# Fitting a nanobody to a Methanobacteriaceae MFS transporter

The chemical problem at this site is that hydrophobic side chains sit among carboxylates, amides and exposed backbone, across helices, a strand and loops. A binder has to cover the greasy parts while replacing the hydrogen bonds that the polar groups would otherwise make with water. The target is annotated as an MFS transporter from Methanobacteriaceae, and the sequence may be just one domain of it. All structures and outcomes here are computed predictions, not measurements.

Target: MRRKKYEVTDFNTMIQIIDSSTTVRLGFNTDNIPYIVPLSFGYEVVDGTIILYVHSASEGHKVDLISKNSQIKVEFDNFIKYYSVGHNFTCSYNSLMAEGKIEAILDDDEKLKALNLLLNHCDFSKKIDSNAKCMKITNVYKITLSNLSCKVHD

Starting nanobody: EVQLVESGGGLVQPGGSLRLSCAASGRGFSRYSLAWFRQAPGQEREFVAGILSNDGTTLYADSVRGRFTNSRDNSKNTLYLQMNSLRAEDTAVYYCAAARVVTERDLKLLRLITYWGQGTLVTVSS

A model of the two together, with the target as the first chain:
């Protein structure tokens, strides 16, 4: 059921939802039950396009799903509070849905940038360089977002 | 989640100087490209100066180049704008802005700004 009064088309608000989120939910296609995984992420905006960066130590299953279909669903949500208005209970929340194209990052310079954006978003002040152990043992992916839809309920 | 608070605005005579500050609370400045915008009465908000997060490149609108200097102090989570040789046309509300962009083009686009301050008024009048 679509509730148009909570829909948000303002890109600034969409970016604020992403910036204030600590994790993202990725939905992968499967033959049966959808595979959903929450991940930490970093992001940047390039030429008006939102690019997410994620990493994974669990490479077998996700690698197989990505090779079959790189199109995924992307979800952010934040619960804020419950409150009463007259006789009704309601809540403040925001949510953002998007389509994503997920691709492995193979280039070491791009991988280094992605990992540092991820660390920065997770509030680590430490930067890594090309010699860091994680450069070799971590799978890193970029996700290009499209077809964003956003709701804000105050 | 990030709050930006400007200060340092006021009344100044033409040719005078002011220094604006923008302090962040919450998350720090290091992840954001930062900018100053201004809005005169009846005008659209316009870019004044910026600093890109990826390489520290400083940017200036042509109308302020050579007169204004922006800088950031990451230890204090503060962005500064030193405004010299002020002119009547510099009269405006000045806004601090933060965004997760990495190019000059994107930092100038109002719709890509993530956080805005509430503004500080600068009046240049004799």
């Amino acid at each position: 059921m679509r509730r148009k009064k909570y829909e948000v088309t303002d890109f600034n608000t969409m970016i604020q939802i992403i910036d204030s989120s600590t994790t993202v939910r990725l939905g992968f296609n499967t033959d049966n039950i959808p595979y959903i995984v929450p991940l930490s992420f970093g992001y940047e905006v390039v030429d008006g396009t939102i690019i997410l960066y994620v990493h994974s130590a669990s490479e077998g299953h996700k690698v197989d799903l990505i090779s079959k279909n790189s199109q995924i669903k992307v979800e952010f949500d934040n619960f804020i509070k419950y409150y009463s208005v007259g006789h009704n209970f309601t809540c403040s929340y925001n949510s953002l849905m998007a389509e994503g194209k997920i691709e492995a990052i193979l280039d070491d310079d791009e991988k280094l940038k992605a990992l540092n954006l991820l660390l920065n978003h997770c509030d680590f002040s430490k930067k890594i360089d090309s010699n860091a152990k994680c450069m070799k043992i971590t799978n890193v992916y970029k996700i290009t977002l499209s077809n964003l839809s956003c709701k804000v309920h105050d | 989640e990030v709050q930006l608070v400007e200060s340092g605005g006021g009344l100044v005579q033409p040719g005078g100087s002011l220094r604006l500050s923008c302090a962040a609370s919450g998350r720090g400045f290091s992840r954001y490209s930062l900018a100053w915008f201004r809005q005169a009465p009846g005008q659209e908000r316009e870019f004044v100066a910026g600093i890109l997060s990826n390489d520290g490149t400083t940017l200036y609108a042509d109308s302020v180049r050579g007169r204004f200097t922006n800088s950031r102090d990451n230890s204090k989570n503060t962005l500064y704008l030193q405004m010299n040789s002020l002119r009547a046309e510099d009269t405006a509300v000045y806004y601090c802005a933060a965004a997760r962009v990495v190019t000059e083009r994107d930092l100038k686009l109002l719709r890509l700004i993530t956080y805005w301050g509430q503004g500080t008024l600068v009046t240049v009048s004799s």

Numbering runs sequentially along each chain, without an antibody scheme. Each design is made from the best so far, the incumbent, and compared with it.

1. Arg100Lys and Arg105Lys come together in CDR3. Arg100 lies against target Tyr43 and hydrogen-bonds to the backbone there and at Val45, while Arg105 forms a salt bridge with target Asp47. Modeling suggests that the binder gains affinity, and both changes are kept. Lys100 loses only the Tyr43 hydrogen bond, Lys105 has no stable partner, and binder Thr114 gains a backbone bond to target Asn12. These contacts do not clearly explain the gain, and neither change can be credited alone.

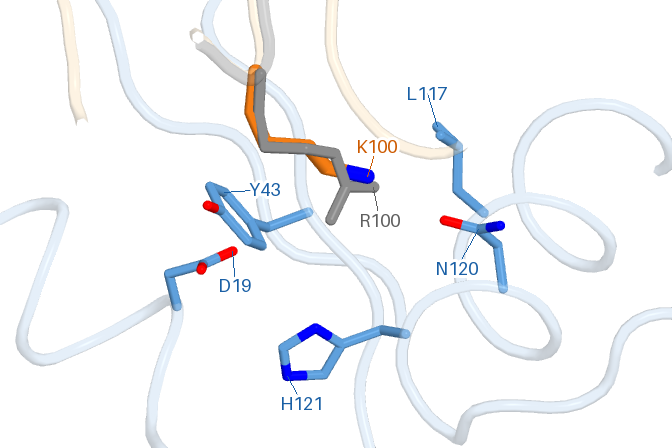
Arg100Lys near target Tyr43 and Asn120, with the old side chain gray, the new one orange and target residues blue. Here and below, any dashes link polar atoms that lie close in one sampled model; the description keeps to bonds found in a majority of the models.

2. Arg31Tyr replaces a CDR1 arginine that contacts target Asn120 and His121 and pairs with Asp123. The change is predicted to make the binder stickier, and it carries forward. Tyr31 lies across target Asn116, Leu117, Asn120 and Lys127, and binder Lys100 gains a hydrogen bond to Asn120. Broad ring packing is probably worth more here than the salt bridge.

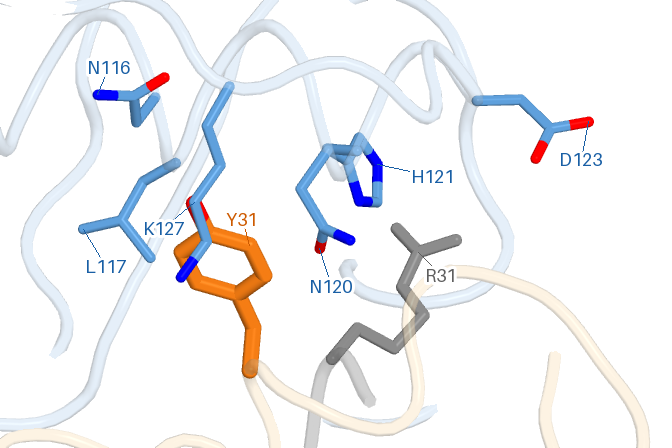
Arg31Tyr among target Asn116, Leu117, Asn120, His121, Asp123 and Lys127.

3. Tyr32His alters a CDR1 ring that both rests on and hydrogen-bonds to target Asp19. The modeled association is disfavored relative to the incumbent. His32 keeps the bond but loses the packing, and binder Asp106 loses its bond to the target Gly48 backbone. The smaller ring seems to cover this spot less well.

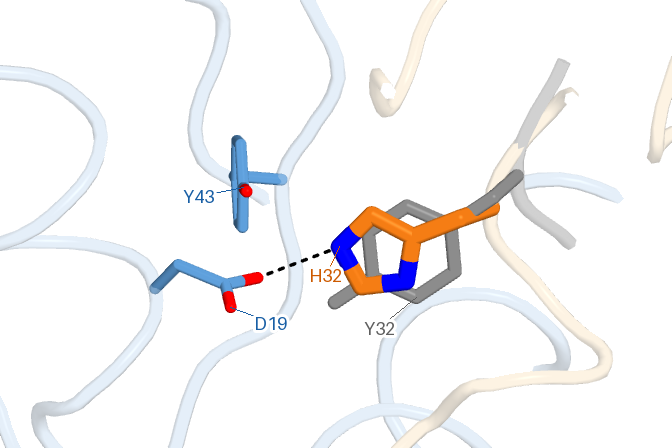
Tyr32His beside target Asp19 and Tyr43.

4. Arg111Ser shortens a CDR3 residue that only grazes target Phe11 and Asn12. The binder is expected to match the incumbent in affinity, so Arg111 stays. Ser111 makes a backbone hydrogen bond to target Asn12. The long side chain apparently contributes little.

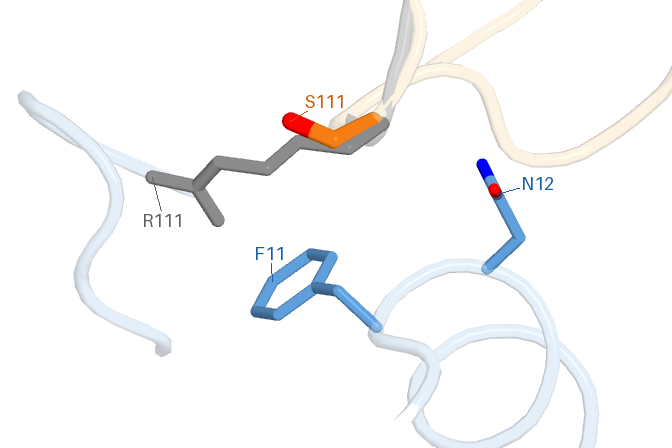
Arg111Ser beside target Phe11 and Asn12.

5. Val101Ile adds a carbon to a CDR3 side chain resting against target Val45. Modeling suggests that the binder retains its affinity, and the incumbent stands. Ile101 meets the same valine, so the extra carbon seems to fit without finding anything new.

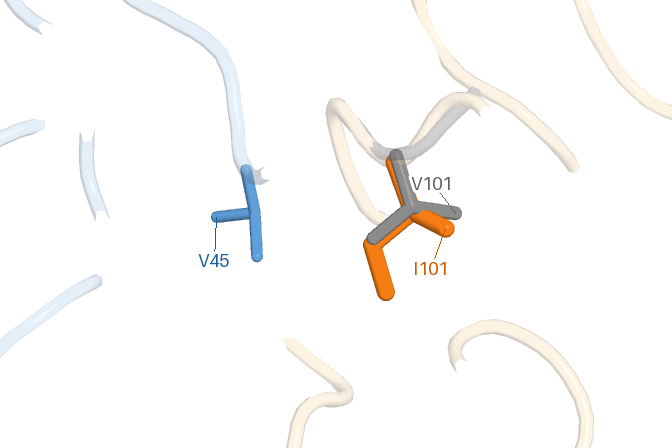
Val101Ile against target Val45.

6. Val101Phe puts an aromatic ring at that same contact with target Val45. The binder is predicted to be far less sticky. Phe101 still touches Val45 and binder Val102 now meets target Glu44, but binder Lys100 loses its bond to target Asn120. Since isoleucine is tolerated, the bulkier ring may be shifting the loop.

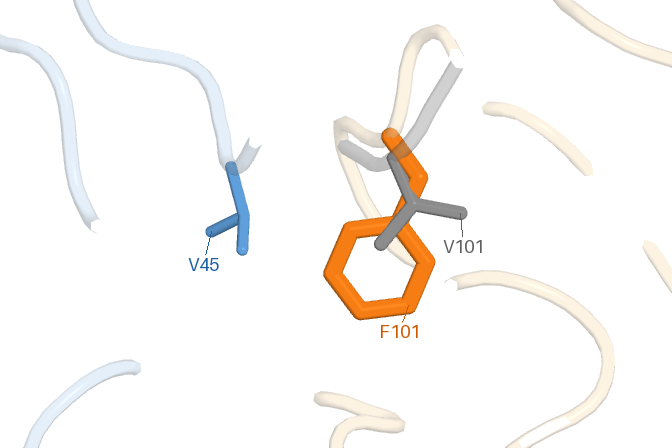
Val101Phe against target Val45.

7. Arg27Thr replaces a CDR1 arginine that hydrogen-bonds to the backbone of target Asp19 and His121. The computed association is on par with the incumbent, which stays. Thr27 settles against target Asp123 instead. Either this offsets the lost bonds, or they are worth little in competition with water.

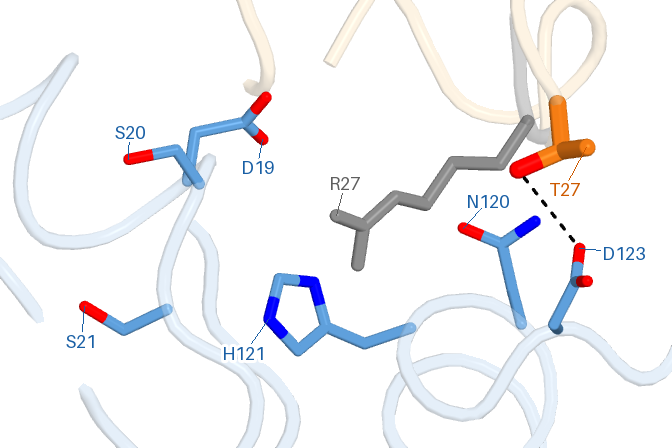
Arg27Thr near target Asp19, His121 and Asp123.

8. Gly28Asn adds a side chain where CDR1 only brushes target Asn120. The binder shows a predicted gain in affinity and becomes the incumbent. Asn28 bonds to Asn120 through its own backbone, binder Arg27 gains a salt bridge with target Asp19, and binder Tyr115 gains packing against target Gln16. Replacing a flexible glycine may steady the loop in a useful shape.

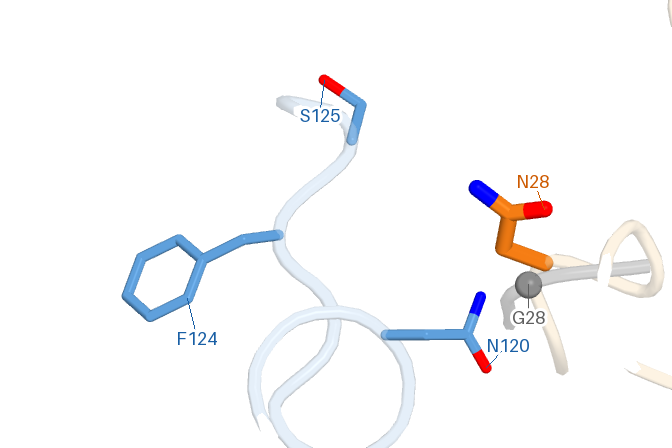
Gly28Asn near target Asn120, Phe124 and Ser125.

9. Asp106Gly removes a CDR3 carboxylate that lies against target Asp47, despite their like charges, and hydrogen-bonds to the backbone of target Asp47 and Gly48. Modeling suggests a large loss of affinity. No reliable binding arrangement emerges, so there are no new contacts to read. The aspartate probably anchors the loop by accepting bonds from backbone NH groups, outweighing the repulsion.

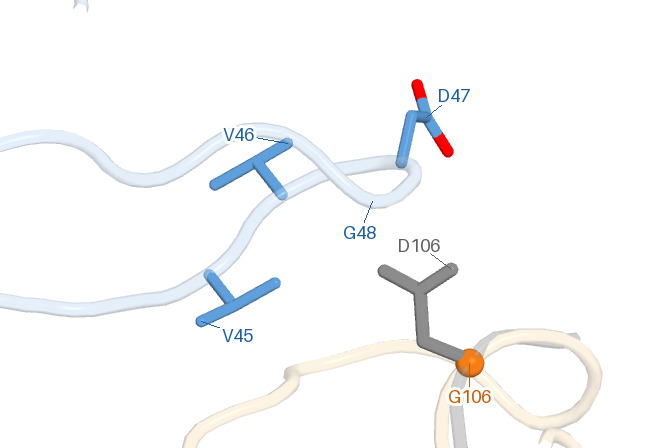
Asp106Gly laid onto the incumbent's pose, near target Asp47 and Gly48.

10. Val102Lys introduces a charge where CDR3 lightly touches target Glu44, Val45 and Val46. In the prediction, this renders the binder far less sticky. It cannot be placed on the target with confidence, leaving the cause uncertain. Even with Glu44 nearby, a long charged chain may lack room or be costly to strip of water.

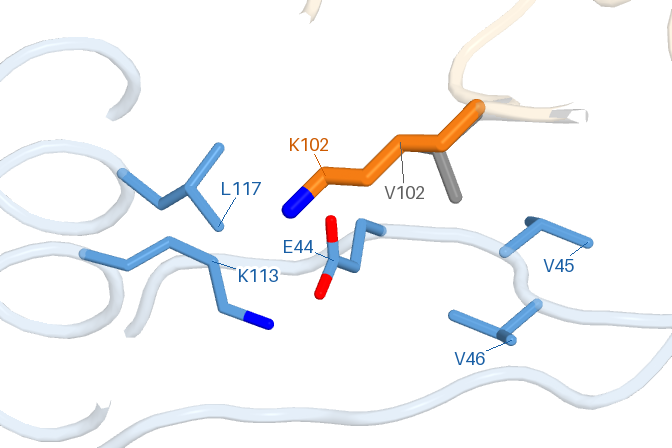
Val102Lys laid onto the incumbent's pose, near target Glu44, Val45, Val46, Lys113 and Leu117.

11. Asn28Ser and Tyr31Ser change CDR1 together. The Asn28 backbone bonds to target Asn120, and Tyr31 covers target Asn116, Leu117, Asn120 and Lys127. The predicted association is disfavored relative to the incumbent. Binder Ser30 and Ser31 now hydrogen-bond to Asn120, but Ser28 hardly reaches it, binder Lys100 loses its bond there, and Ser31 packs against Asn120 alone. The new bonds seem not to repay the lost coverage, though the two changes cannot be separated.

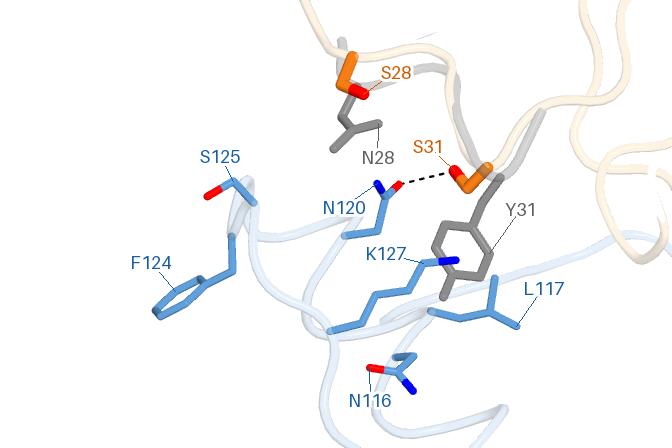
Asn28Ser and Tyr31Ser near target Asn116, Leu117, Asn120 and Lys127.

12. Leu112Phe and Tyr115Ile are paired in CDR3. Leu112 sits against target Phe11 and Gly48, while Tyr115 lies on target Gln16 and Asp19 and hydrogen-bonds to the latter. Expected affinity is level with the incumbent, and neither change is kept. Phe112 also reaches target Val45, whereas Ile115 scarcely meets Asp19. Binder Val102 and Arg111 gain contacts, Arg27 loses a hydrogen bond and Thr114 trades one for another, so gains and losses may cancel.

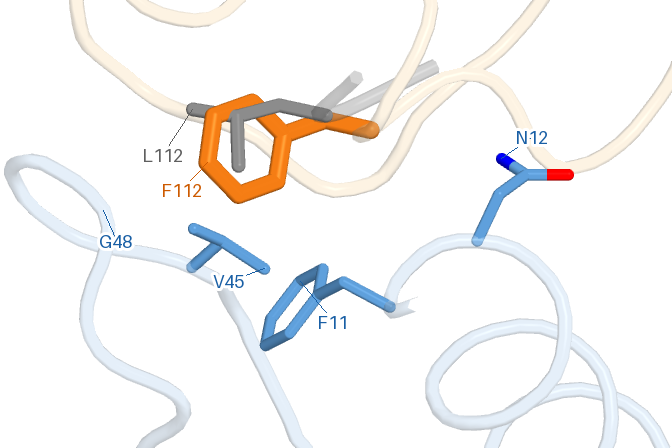
Leu112Phe among target Phe11, Asn12, Val45 and Gly48.

13. Lys100Ile replaces the CDR3 residue that lies along target Tyr43, pairs backbones with Val45 and hydrogen-bonds to Asn120. Modeling suggests that affinity falls sharply, and it yields no dependable complex. Lysine and arginine both offer a long, flexible stem with a positive tip, which a short, branched hydrocarbon probably cannot imitate.

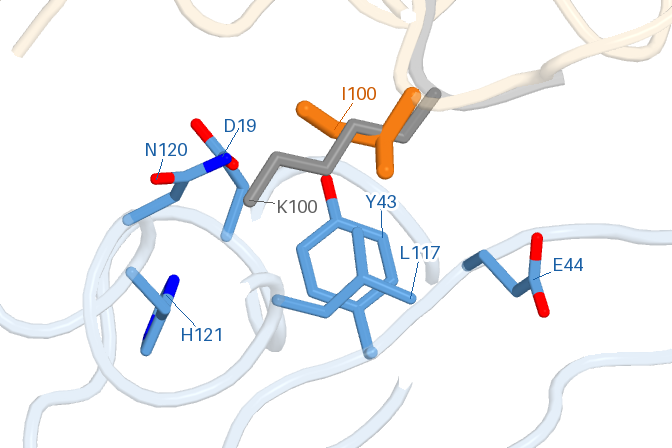
Lys100Ile near target Asp19, Tyr43 and Asn120.

14. Thr114Gln lengthens a CDR3 residue nestled against target Ile15, Gln16 and Asp19, with its backbone bonded to Gln16. The change leaves the modeled binder less sticky. Gln114 keeps that bond and the Ile15 contact and adds a hydrogen bond to target Tyr43, but gives up its other packing. Binder Arg27, Tyr32 and Leu112 also lose contacts, suggesting that a compact residue lets its neighbors seat better.

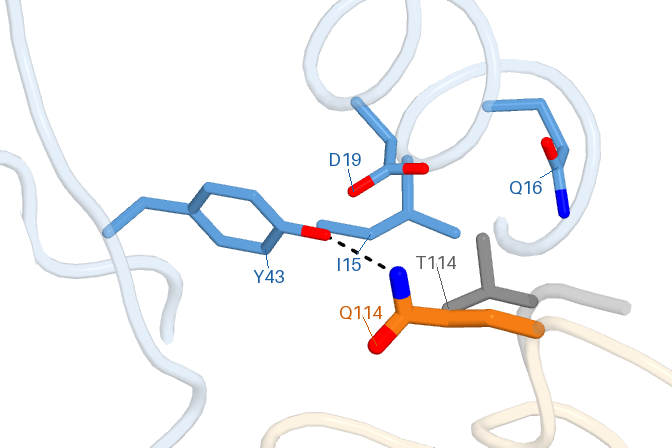
Thr114Gln among target Ile15, Gln16, Asp19 and Tyr43.

15. Tyr32Arg and Asp106Asn alter both the CDR1 ring on target Asp19 and the CDR3 carboxylate on the backbone of target Asp47 and Gly48. The computed association is strongly disfavored relative to the incumbent, with no trustworthy pose. Both changes look sensible by charge alone, so lost ring packing or poorer hydrogen bonding may matter more. Either change could be responsible.

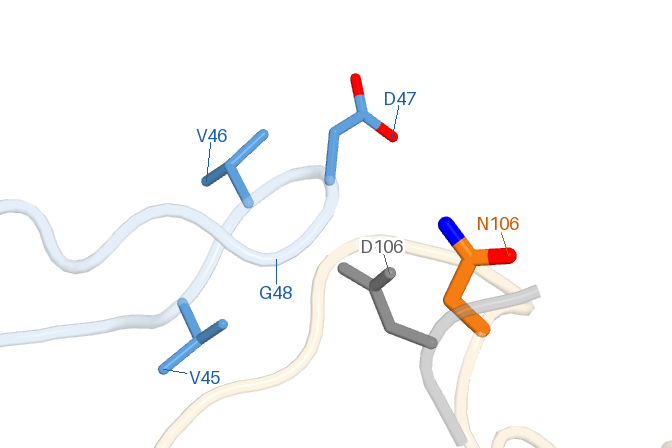
Asp106Asn laid onto the incumbent's pose, near target Asp47 and Gly48.

16. Asp106Gln substitutes a longer, neutral amide for the carboxylate holding the backbone of target Asp47 and Gly48. The binder shows a large predicted loss in affinity, and its placement is unresolved. Together with the glycine and asparagine designs, this suggests that the target loop suits a short, charged hydrogen-bond acceptor.

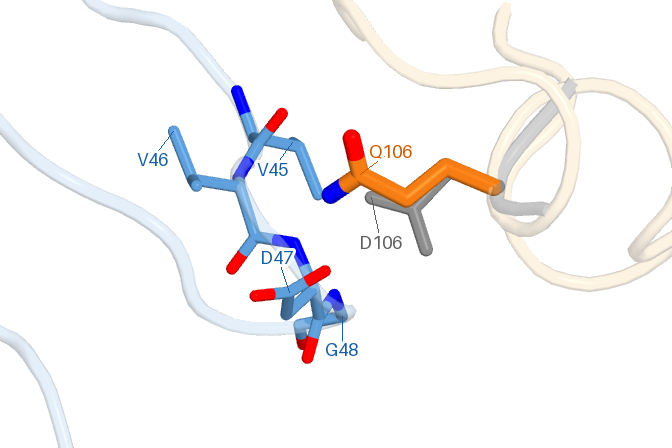
Asp106Gln laid onto the incumbent's pose, near target Val45, Val46, Asp47 and Gly48.

The best overall is design 8, carrying Gly28Asn, Arg31Tyr, Arg100Lys and Arg105Lys. It is predicted to bind far better than the starting nanobody, and its interface is modeled with confidence.

Final nanobody: EVQLVESGGGLVQPGGSLRLSCAASGRNFSYYSLAWFRQAPGQEREFVAGILSNDGTTLYADSVRGRFTNSRDNSKNTLYLQMNSLRAEDTAVYYCAAAKVVTEKDLKLLRLITYWGQGTLVTVSS

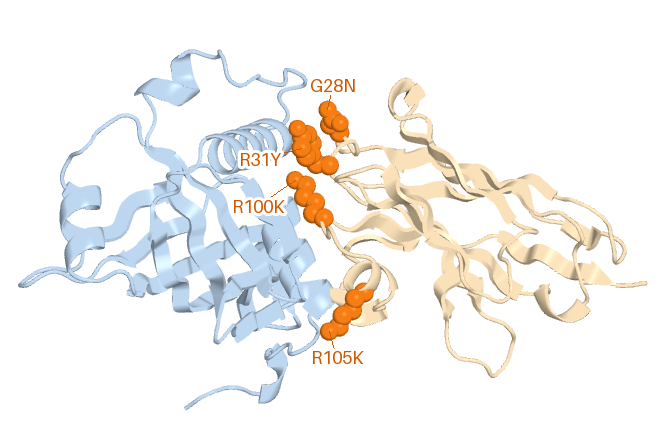
The final complex, with the target pale blue, the binder pale orange and side chains that differ from the start as orange spheres.

In CDR1, the predictions favor tyrosine at binder position 31 to cover the target surface around Asn120, and another at 32 to pack and hydrogen-bond at target Asp19. Asparagine is preferred over glycine at 28. In CDR3, they favor a long, positive residue at 100 along target Tyr43, valine or isoleucine at 101 against target Val45, aspartate at 106 for the backbone of target Asp47 and Gly48, and a compact threonine at 114. Binder positions 27 and 111 look more forgiving, as do 112 and 115 when changed together.

The predictions argue against a smaller ring at binder position 32, a branched hydrocarbon at 100, an aromatic at 101, lysine at 102 and a longer chain at 114. They also argue against removing binder Asp106 just because another acid is close, since every design lacking it fares far worse.